# Nanobody substitutions against a DUF1492 domain-containing protein

The site on this DUF1492 domain-containing protein is mostly helical and rich in acidic side chains, with nonpolar groups scattered among them. Carboxylates are costly to strip of water, so the chemical problem is to cover this surface while repaying that cost.

The target sequence, which may be one domain of the protein: MTAKEYLNQLIAMDNAINRKQQRLATLRDVAMNTTPNYADEAVQRTREKNPLENIMSKIVDLDREIDEDIDALVDFKAEVWEKLDKIADERYKRILWLRYADRKTWRYIAIALELNFTIRYIHKMHLKALAELDKII

The starting nanobody (VHH): EVQLVESGGGLVQPGGSLRLSCAASGFSFSYFAMSWVRQAPGKGLEWVATISNSGKITDYVDSVKGRFTISRDNAKKSLYLQMNSLRAEDTAVYYCAKTSMPYKKIRSRGQGTLVTVSS

Predicted complex (target, then binder):
């Protein structure tokens, strides 16, 4: 597994969480817009779940999945931080963390590291930082 | 739906070896730390070993260090426990568990596989 593949898993996990959060928001909107007459229908269908109960069950399940995924991302960030901390050059540590863990743009990273450089130079430093991490993982 | 199916248990003499396997489905296996836990007859659950989602960090209960090796194959969605130098006190039902690293919190587990070590 390359350093880039290793770090890209942070991005994949974060993206998966974001997609689930969007789905949860959609389900909550649907639940808020459901206005059936529950009393009359519930009396006639004692063994069947009503539509709102089904939506609420999906909300509970998805909320738990998101919670578990966030815990997994936090665990993996802690592992990644431990590996990055072994890199001698502080700027390489910061480039990789800001890019992959904090999801910052290259512009933000250039400013934060006080780099007055071309996009080519920033990409060159990124490749060198990945090469240093390849030695450690 | 999370599914974890353990296999590889059996009867073995003291000093023997077994390799446990766990097939996982219904979740993103490569995202989660995984553990082996065990329950001896009449006792509570005991944590045995944990492996990080990447496989690069492992931890073991002191009583099995040097004898047991946890491993995983993320492509096959499988978790393994190689058990060497087995002792009578290792007799238990072994469970595969979806967990977190810092607290070994059990999120889900399988039905277990029985390991019996007797002379």
């Amino acid at each position: 597994m390359t350093a880039k593949e290793y770090l890209n898993q942070l991005i994949a996990m974060d993206n998966a969480i974001n997609r689930k959060q969007q789905r949860l928001a959609t389900l909550r909107d649907v639940a808020m817009n459901t206005t059936p007459n529950y009393a009359d229908e519930a009396v006639q269908r004692t063994r069947e779940k009503n539509p709102l109960e089904n939506i609420m069950s999906k909300i509970v399940d998805l909320d738990r999945e998101i919670d578990e995924d966030i815990d997994a991302l936090v665990d993996f960030k802690a592992e990644v931080w431990e590996k990055l901390d072994k890199i001698a050059d502080e700027r390489y540590k910061r480039i990789l963390w800001l890019r992959y863990a904090d999801r910052k743009t290259w512009r933000y990273i250039a400013i934060a590291l006080e780099l007055n450089f071309t996009i080519r130079y920033i990409h060159k430093m990124h490749l060198k930082a990945l090469a240093e991490l390849d030695k450690i993982i | 739906e999370v599914q974890l199916v353990e296999s590889g248990g059996g009867l073995v003499q003291p000093g023997g070896s077994l390799r446990l396997s766990c097939a996982a489905s219904g979740f993103s296996f490569s995202y989660f730390a995984m553990s082996w836990v065990r329950q001896a007859p009449g006792k509570g659950l005991e944590w045995v070993a944990t492996i990080s989602n990447s496989g690069k960090i492992t931890d073991y209960v002191d009583s099995v260090k040097g004898r047991f090796t946890i491993s995983r194959d993320n492509a096959k969605k499988s978790l393994y426990l190689q058990m060497n130098s087995l002792r009578a006190e290792d007799t238990a039902v072994y469970y595969c568990a979806k967990t977190s690293m810092p607290y070994k919190k059990i999120r889900s587990r399988g039905q277990g596989t029985l390991v019996t070590v007797s002379s």

Every structure and outcome here comes from a computer model, and nothing is measured in the lab. Numbering is sequential along each chain and follows no antibody scheme. Each variant is compared with its parent, the best design up to that point. The model cannot place the starting design on the target with confidence.

## S100V

S100V, in the binder's CDR3, is predicted to be harmful. It trades a small hydroxyl-bearing side chain for a branched, nonpolar one. Neither parent nor variant has a reliable placement, so contacts cannot explain the loss. S100 stays.

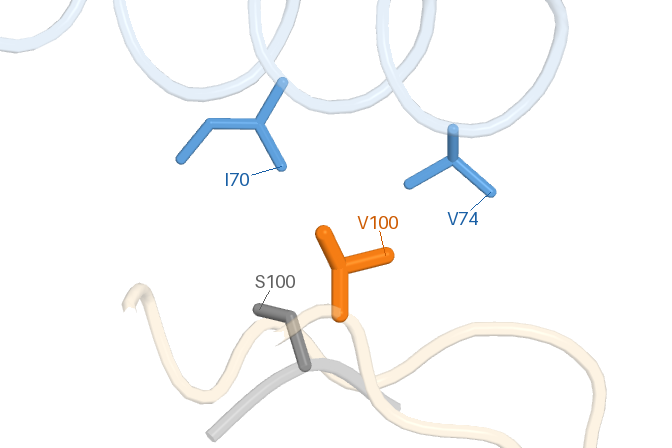
S100V with the parent laid onto the variant's pose, showing the old side chain in gray, the new one in orange and target I70 and V74 in blue. Throughout, dashed lines are the polar contacts of just the one model drawn; the text goes by what most predictions agree on, which may be fewer bonds.

## S54L

With S54L in CDR2, the nanobody is less likely to bind, by the model. Leucine adds bulk and removes a group that can form hydrogen bonds, but with both complexes uncertain, the cause remains open. The serine is kept.

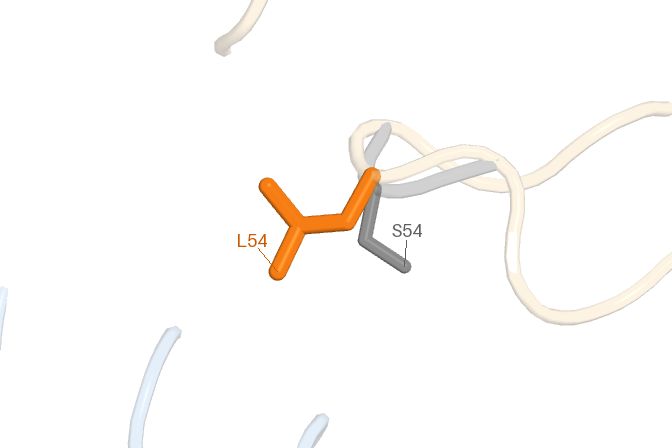
S54L with the parent laid onto the variant's pose, and no target residue near enough to draw.

## Y31M

The CDR1 substitution Y31M underperforms in silico. A flat aromatic ring gives way to a flexible thioether chain, and again there is no dependable structure to interpret. The starting design remains the parent.

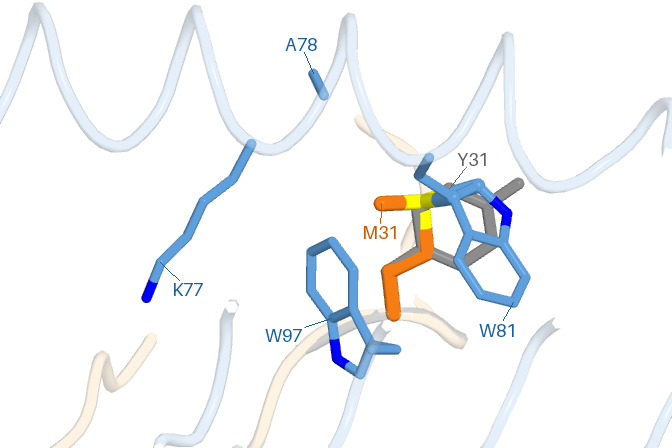
Y31M with the parent laid onto the variant's pose, near target K77, A78, W81 and W97.

## P102V

P102V, in CDR3, is predicted to boost binding. The nanobody now takes a defined position, with V102 resting against target V74 and D75 and its backbone forming a hydrogen bond to D75. Proline restricts the backbone and has no amide hydrogen, so removing it plausibly frees the loop to fit this acidic helix. P102V is carried forward.

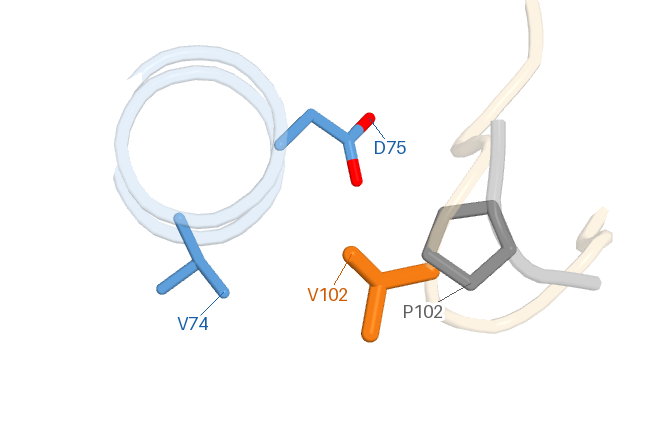
P102V beside target V74 and D75.

## S52T

The modelled interface deteriorates sharply with S52T in CDR2. In the parent, S52 forms a hydrogen bond to target E79, whereas the variant has no reliable placement. Threonine keeps the hydroxyl, which suggests that its extra methyl group crowds the site or turns that hydroxyl away from the carboxylate. S52 is retained.

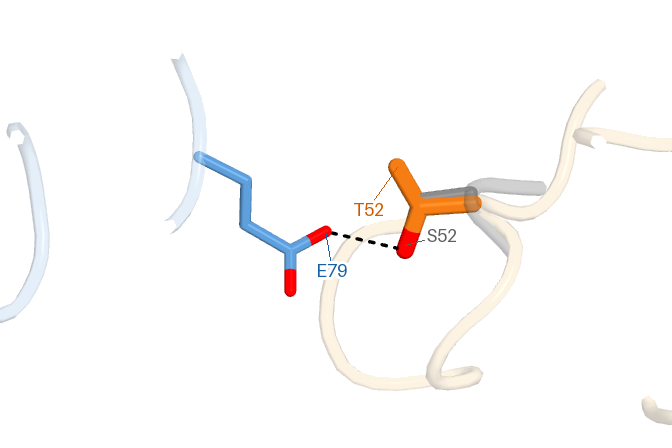
S52T beside target E79.

## N53W

N53W, at the next CDR2 position, is predicted to diminish binding greatly. The parent's asparagine lies against target F76, and with tryptophan the model no longer settles on a complex. An aromatic partner for phenylalanine is chemically reasonable, but the indole is probably too large for the space available. The substitution is dropped.

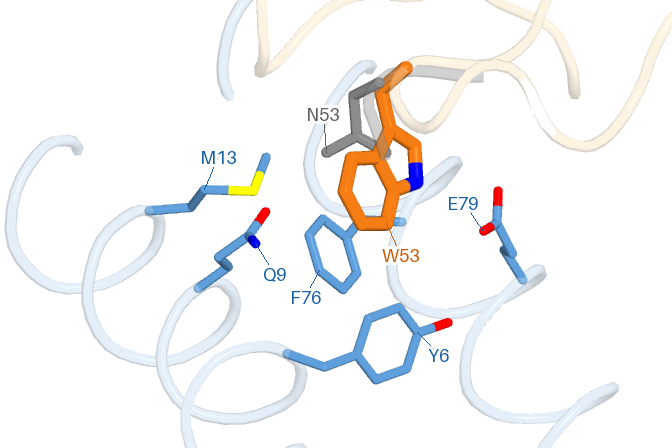
N53W among target Y6, Q9, M13, F76 and E79.

## V102K

V102K is predicted to be harmless but brings no gain. Valine contacts target V74 and D75, while lysine only grazes D75, and the neighbouring binder residue M101 gains packing against that aspartate. The added positive charge forms no salt bridge. Since such different side chains fare alike, the benefit of P102V may come mainly from losing proline. The parent keeps V102.

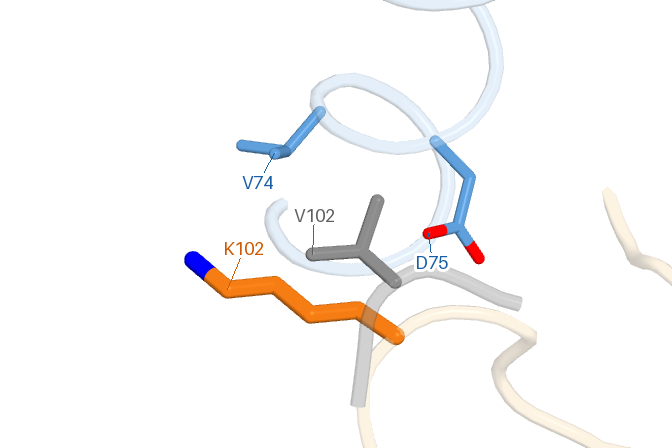
V102K beside target V74 and D75.

## K56L

With K56L in CDR2, the modelled interface improves greatly. Lysine touches target Y6 and I137; leucine keeps both and also reaches target M1 and K83. Over in CDR3, binder Y103 gains contact with target V74.

Leucine probably suits this largely nonpolar corner because it can be buried without desolvating a charge. It also avoids placing a positive group near target K83, a reminder that local chemistry can differ from the overall charge of a site. K56L joins P102V in the parent.

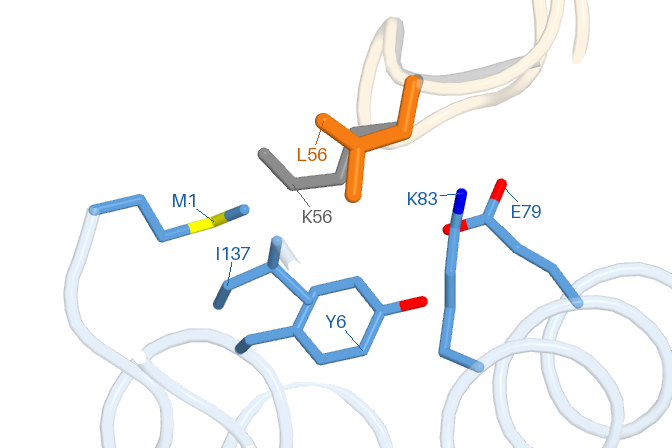
K56L among target M1, Y6, E79, K83 and I137.

## S54N

S54N makes the nanobody far less likely to bind, by the model. In the current parent, S54 sits against target Y6 and forms a hydrogen bond to E79, and the variant loses its defined position. Asparagine is polar, yet it underperforms as leucine does in the starting design. Together they suggest that this spot needs serine's small size and short reach, and S54 stays.

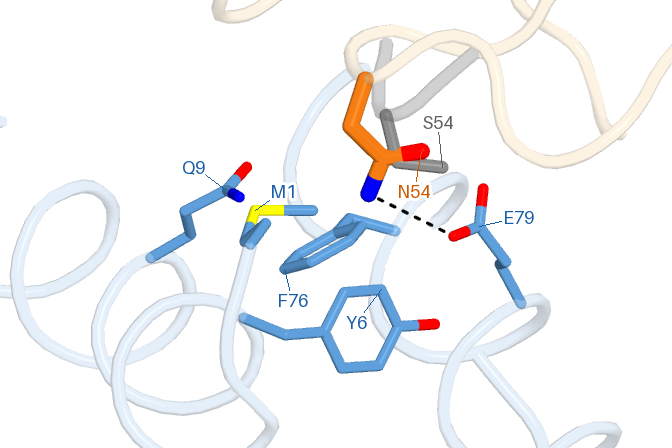
S54N among target M1, Y6, Q9, F76 and E79.

## I57L

I57L, in CDR2, performs about as well as the parent in silico. Both isomers lie against target E79, so the branching of this hydrocarbon side chain seems to matter little. I57 is kept.

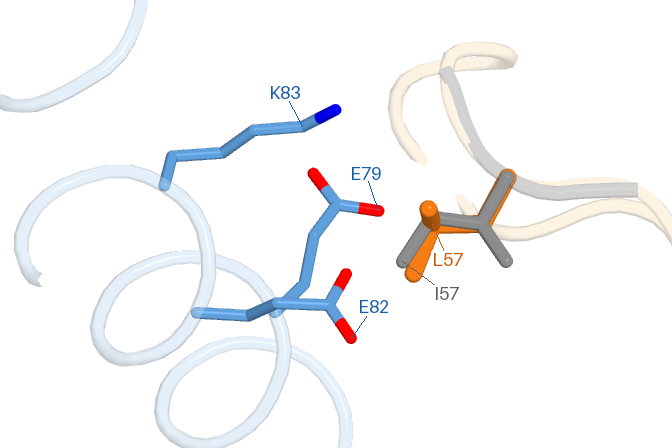
I57L near target E79, E82 and K83.

## S28T/R107F

The pair S28T/R107F is predicted to be helpful. At CDR1 position 28, neither serine nor threonine makes a consistent target contact. In CDR3, R107 lies against target E68 and forms a salt bridge with D71, while F107 gives up that bridge and packs against both residues.

A ring may cover the carbon portions of these acidic side chains well enough to outweigh the lost ion pair. The contacts point toward position 107, but neither substitution is tested alone, so the credit belongs to the pair. Both are carried forward.

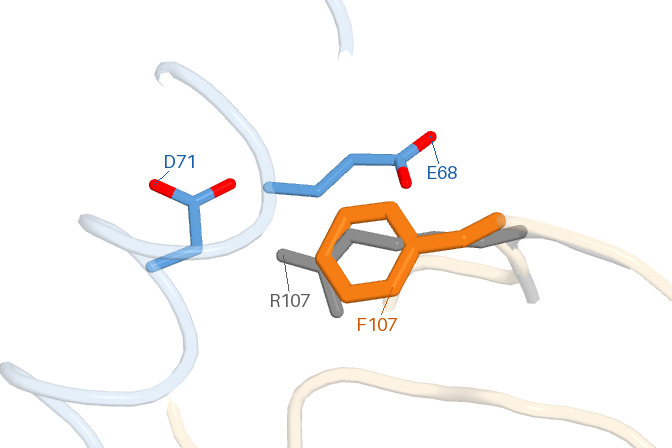
R107F beside target E68 and D71.

## S100W

S100W is predicted to be very harmful. The parent's S100 forms a hydrogen bond to target D75, and the variant cannot be placed with confidence. Valine also underperforms here in the starting design, so the likely requirement is a small hydroxyl-bearing residue that lets CDR3 approach the carboxylate closely. S100 remains.

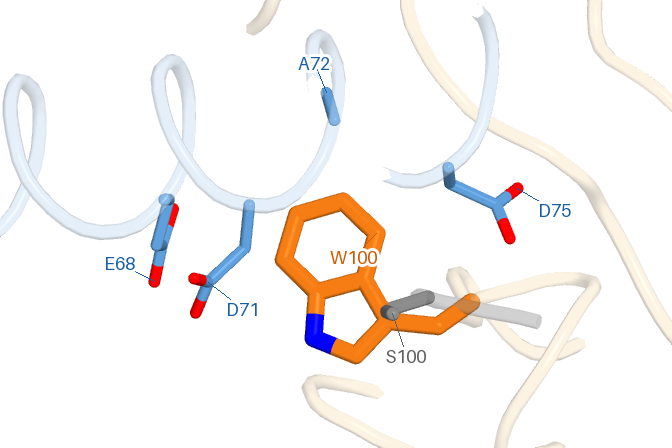
S100W near target E68, D71, A72 and D75.

## F32Y/M101N

Predicted binding is essentially unchanged by F32Y/M101N. In CDR1, Y32 keeps phenylalanine's packing against target E68, D69 and A72 and adds hydrogen bonds to the side chain and backbone of D69. In CDR3, N101 preserves the hydrogen bond to target D75, which comes from the backbone and so need not depend on methionine. Opposing effects could be hidden within the pair, which is not adopted.

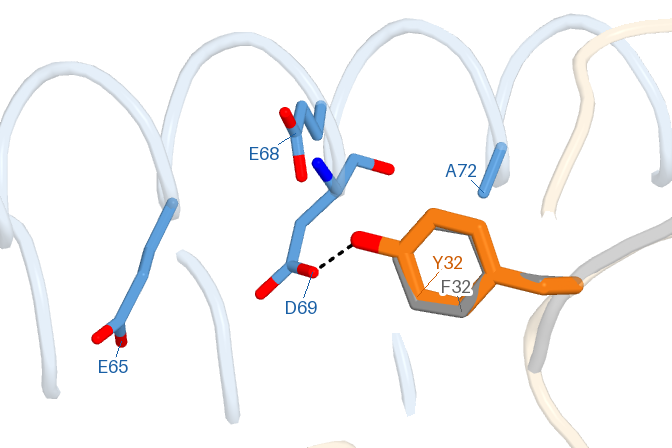
F32Y, from the F32Y/M101N variant, near target E65, E68, D69 and A72.

## F32Y

On its own, F32Y also matches the parent in silico. The ring packs as before, and the same new hydrogen bonds to target D69 appear. They may only repay the cost of taking the hydroxyl and its partners out of water. The result also implies that M101N is roughly neutral alongside Y32. The parent keeps F32.

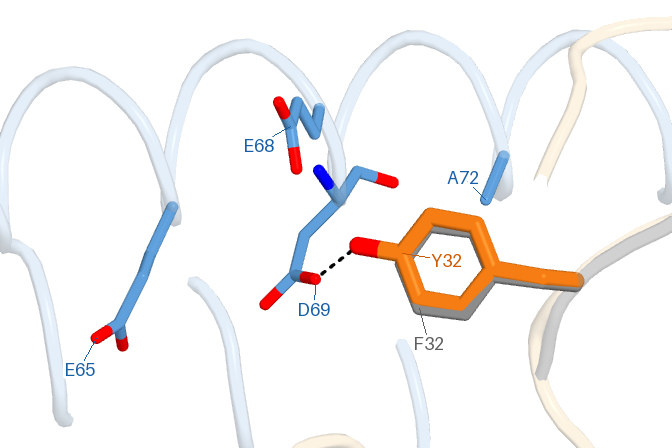
F32Y alone, near target E65, E68, D69 and A72.

## Y31F

Y31F leaves the nanobody about as likely to bind, by the model. Either ring rests on target Q9, M13 and A16, so the hydroxyl appears dispensable. The loss with Y31M hints that the aromatic ring matters, though that comparison comes from a parent with an uncertain structure. Y31 stays.

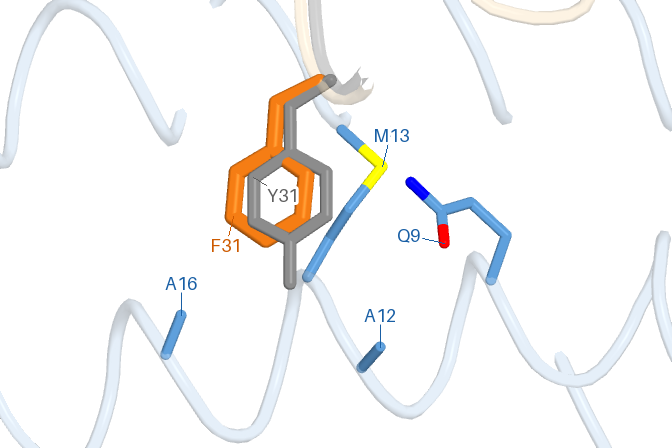
Y31F near target Q9, A12, M13 and A16.

## K98N

K98N, in CDR3, underperforms by a wide margin in silico. K98 forms a salt bridge with target E68, and the variant has no dependable placement. Asparagine is both shorter and neutral, so it presumably lacks the reach and charge for that pairing. K98 is retained.

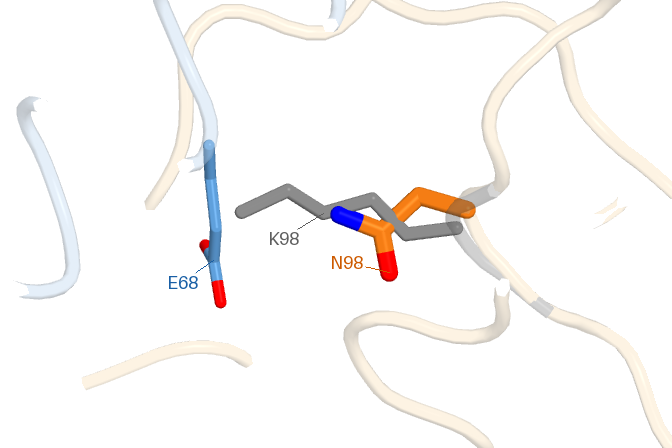
K98N with the variant laid onto the parent's pose, beside target E68.

## S30W

The modelled interface neither improves nor deteriorates appreciably with S30W in CDR1. The serine's backbone hydrogen bond to target Q9 gives way to tryptophan packing against Q9 and M13. Next door, binder Y31 loses its contact with target Q9 and gains one with D69. This part of the interface seems to have room for bulk, with gains and losses roughly balancing. S30 is kept.

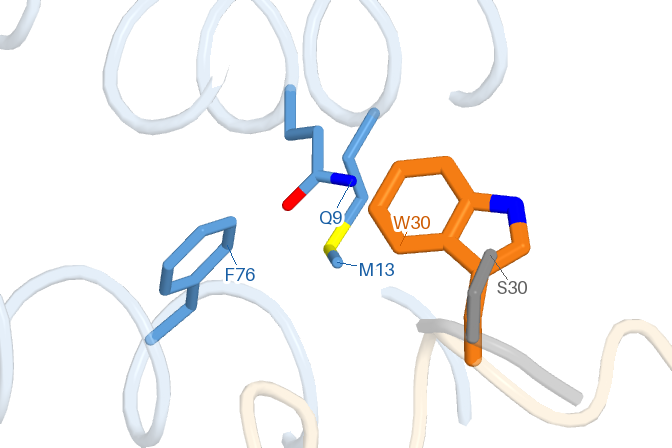
S30W near target Q9, M13 and F76.

## I57R

I57R is predicted to diminish binding severely. Isoleucine lies against target E79, but with arginine the model finds no convincing complex, despite the apparent match of charges. Since leucine is tolerated, a compact nonpolar side chain seems preferred. A long, charged one might disturb the way binder S52 and S54 meet E79, though no contact shows this. I57 stays.

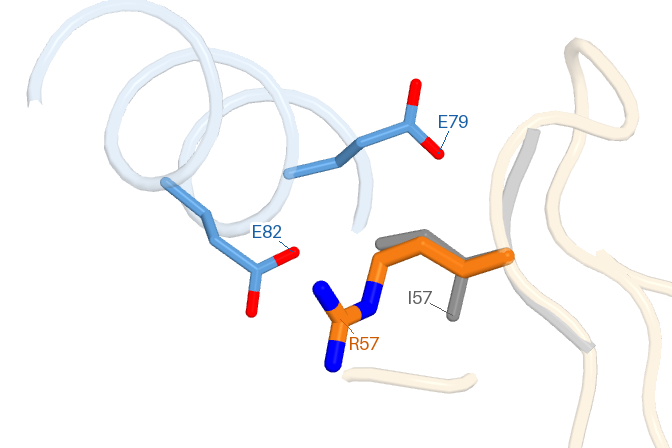
I57R with the variant laid onto the parent's pose, near target E79 and E82.

## The design with S28T/K56L/P102V/R107F

The best design of the series carries S28T/K56L/P102V/R107F. It far outperforms the starting design in silico, and its interface is predicted with confidence.

Its sequence: EVQLVESGGGLVQPGGSLRLSCAASGFTFSYFAMSWVRQAPGKGLEWVATISNSGLITDYVDSVKGRFTISRDNAKKSLYLQMNSLRAEDTAVYYCAKTSMVYKKIFSRGQGTLVTVSS

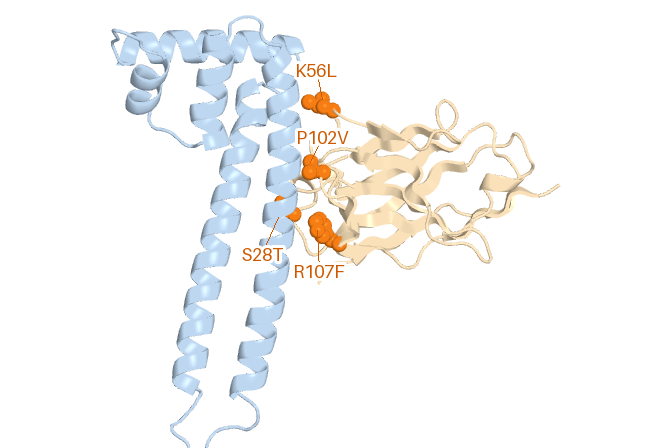
The whole final complex, with the target in pale blue, the binder in pale orange and the side chains changed by S28T/K56L/P102V/R107F as orange spheres.

## What this target wants from a binder

The predictions favor small, closely fitted hydrogen-bonding groups at target D75 and E79. Binder S52 and S54 meet E79, while S100 and the backbone at positions 101 and 102 meet D75. Every replacement tried for these serines is predicted to be harmful, even the conservative ones. Positions 101 and 102 are more permissive, accepting methionine or asparagine at 101 and valine or lysine at 102.

Around these polar contacts, the model favors nonpolar packing. Leucine at 56 fits against target Y6, K83 and I137, and isoleucine or leucine at 57 lies along E79. Either phenylalanine or tyrosine serves at 31, facing target Q9, M13 and A16, and at 32, facing E68, D69 and A72. Binder Y103 covers target D71 and V74, and F107, assessed only together with T28, covers E68 and D71. Position 30 accepts serine or tryptophan.

Positive charge is favored only in particular places. Binder K98 pairs with target E68 and appears important, while K105 pairs with D71 but is untested. Despite the acidic surface, the predictions argue against lysine at 56 and arginine at 57. They also argue against proline at 102, tryptophan in place of N53 next to target F76, and larger side chains in place of the serines at 52, 54 and 100.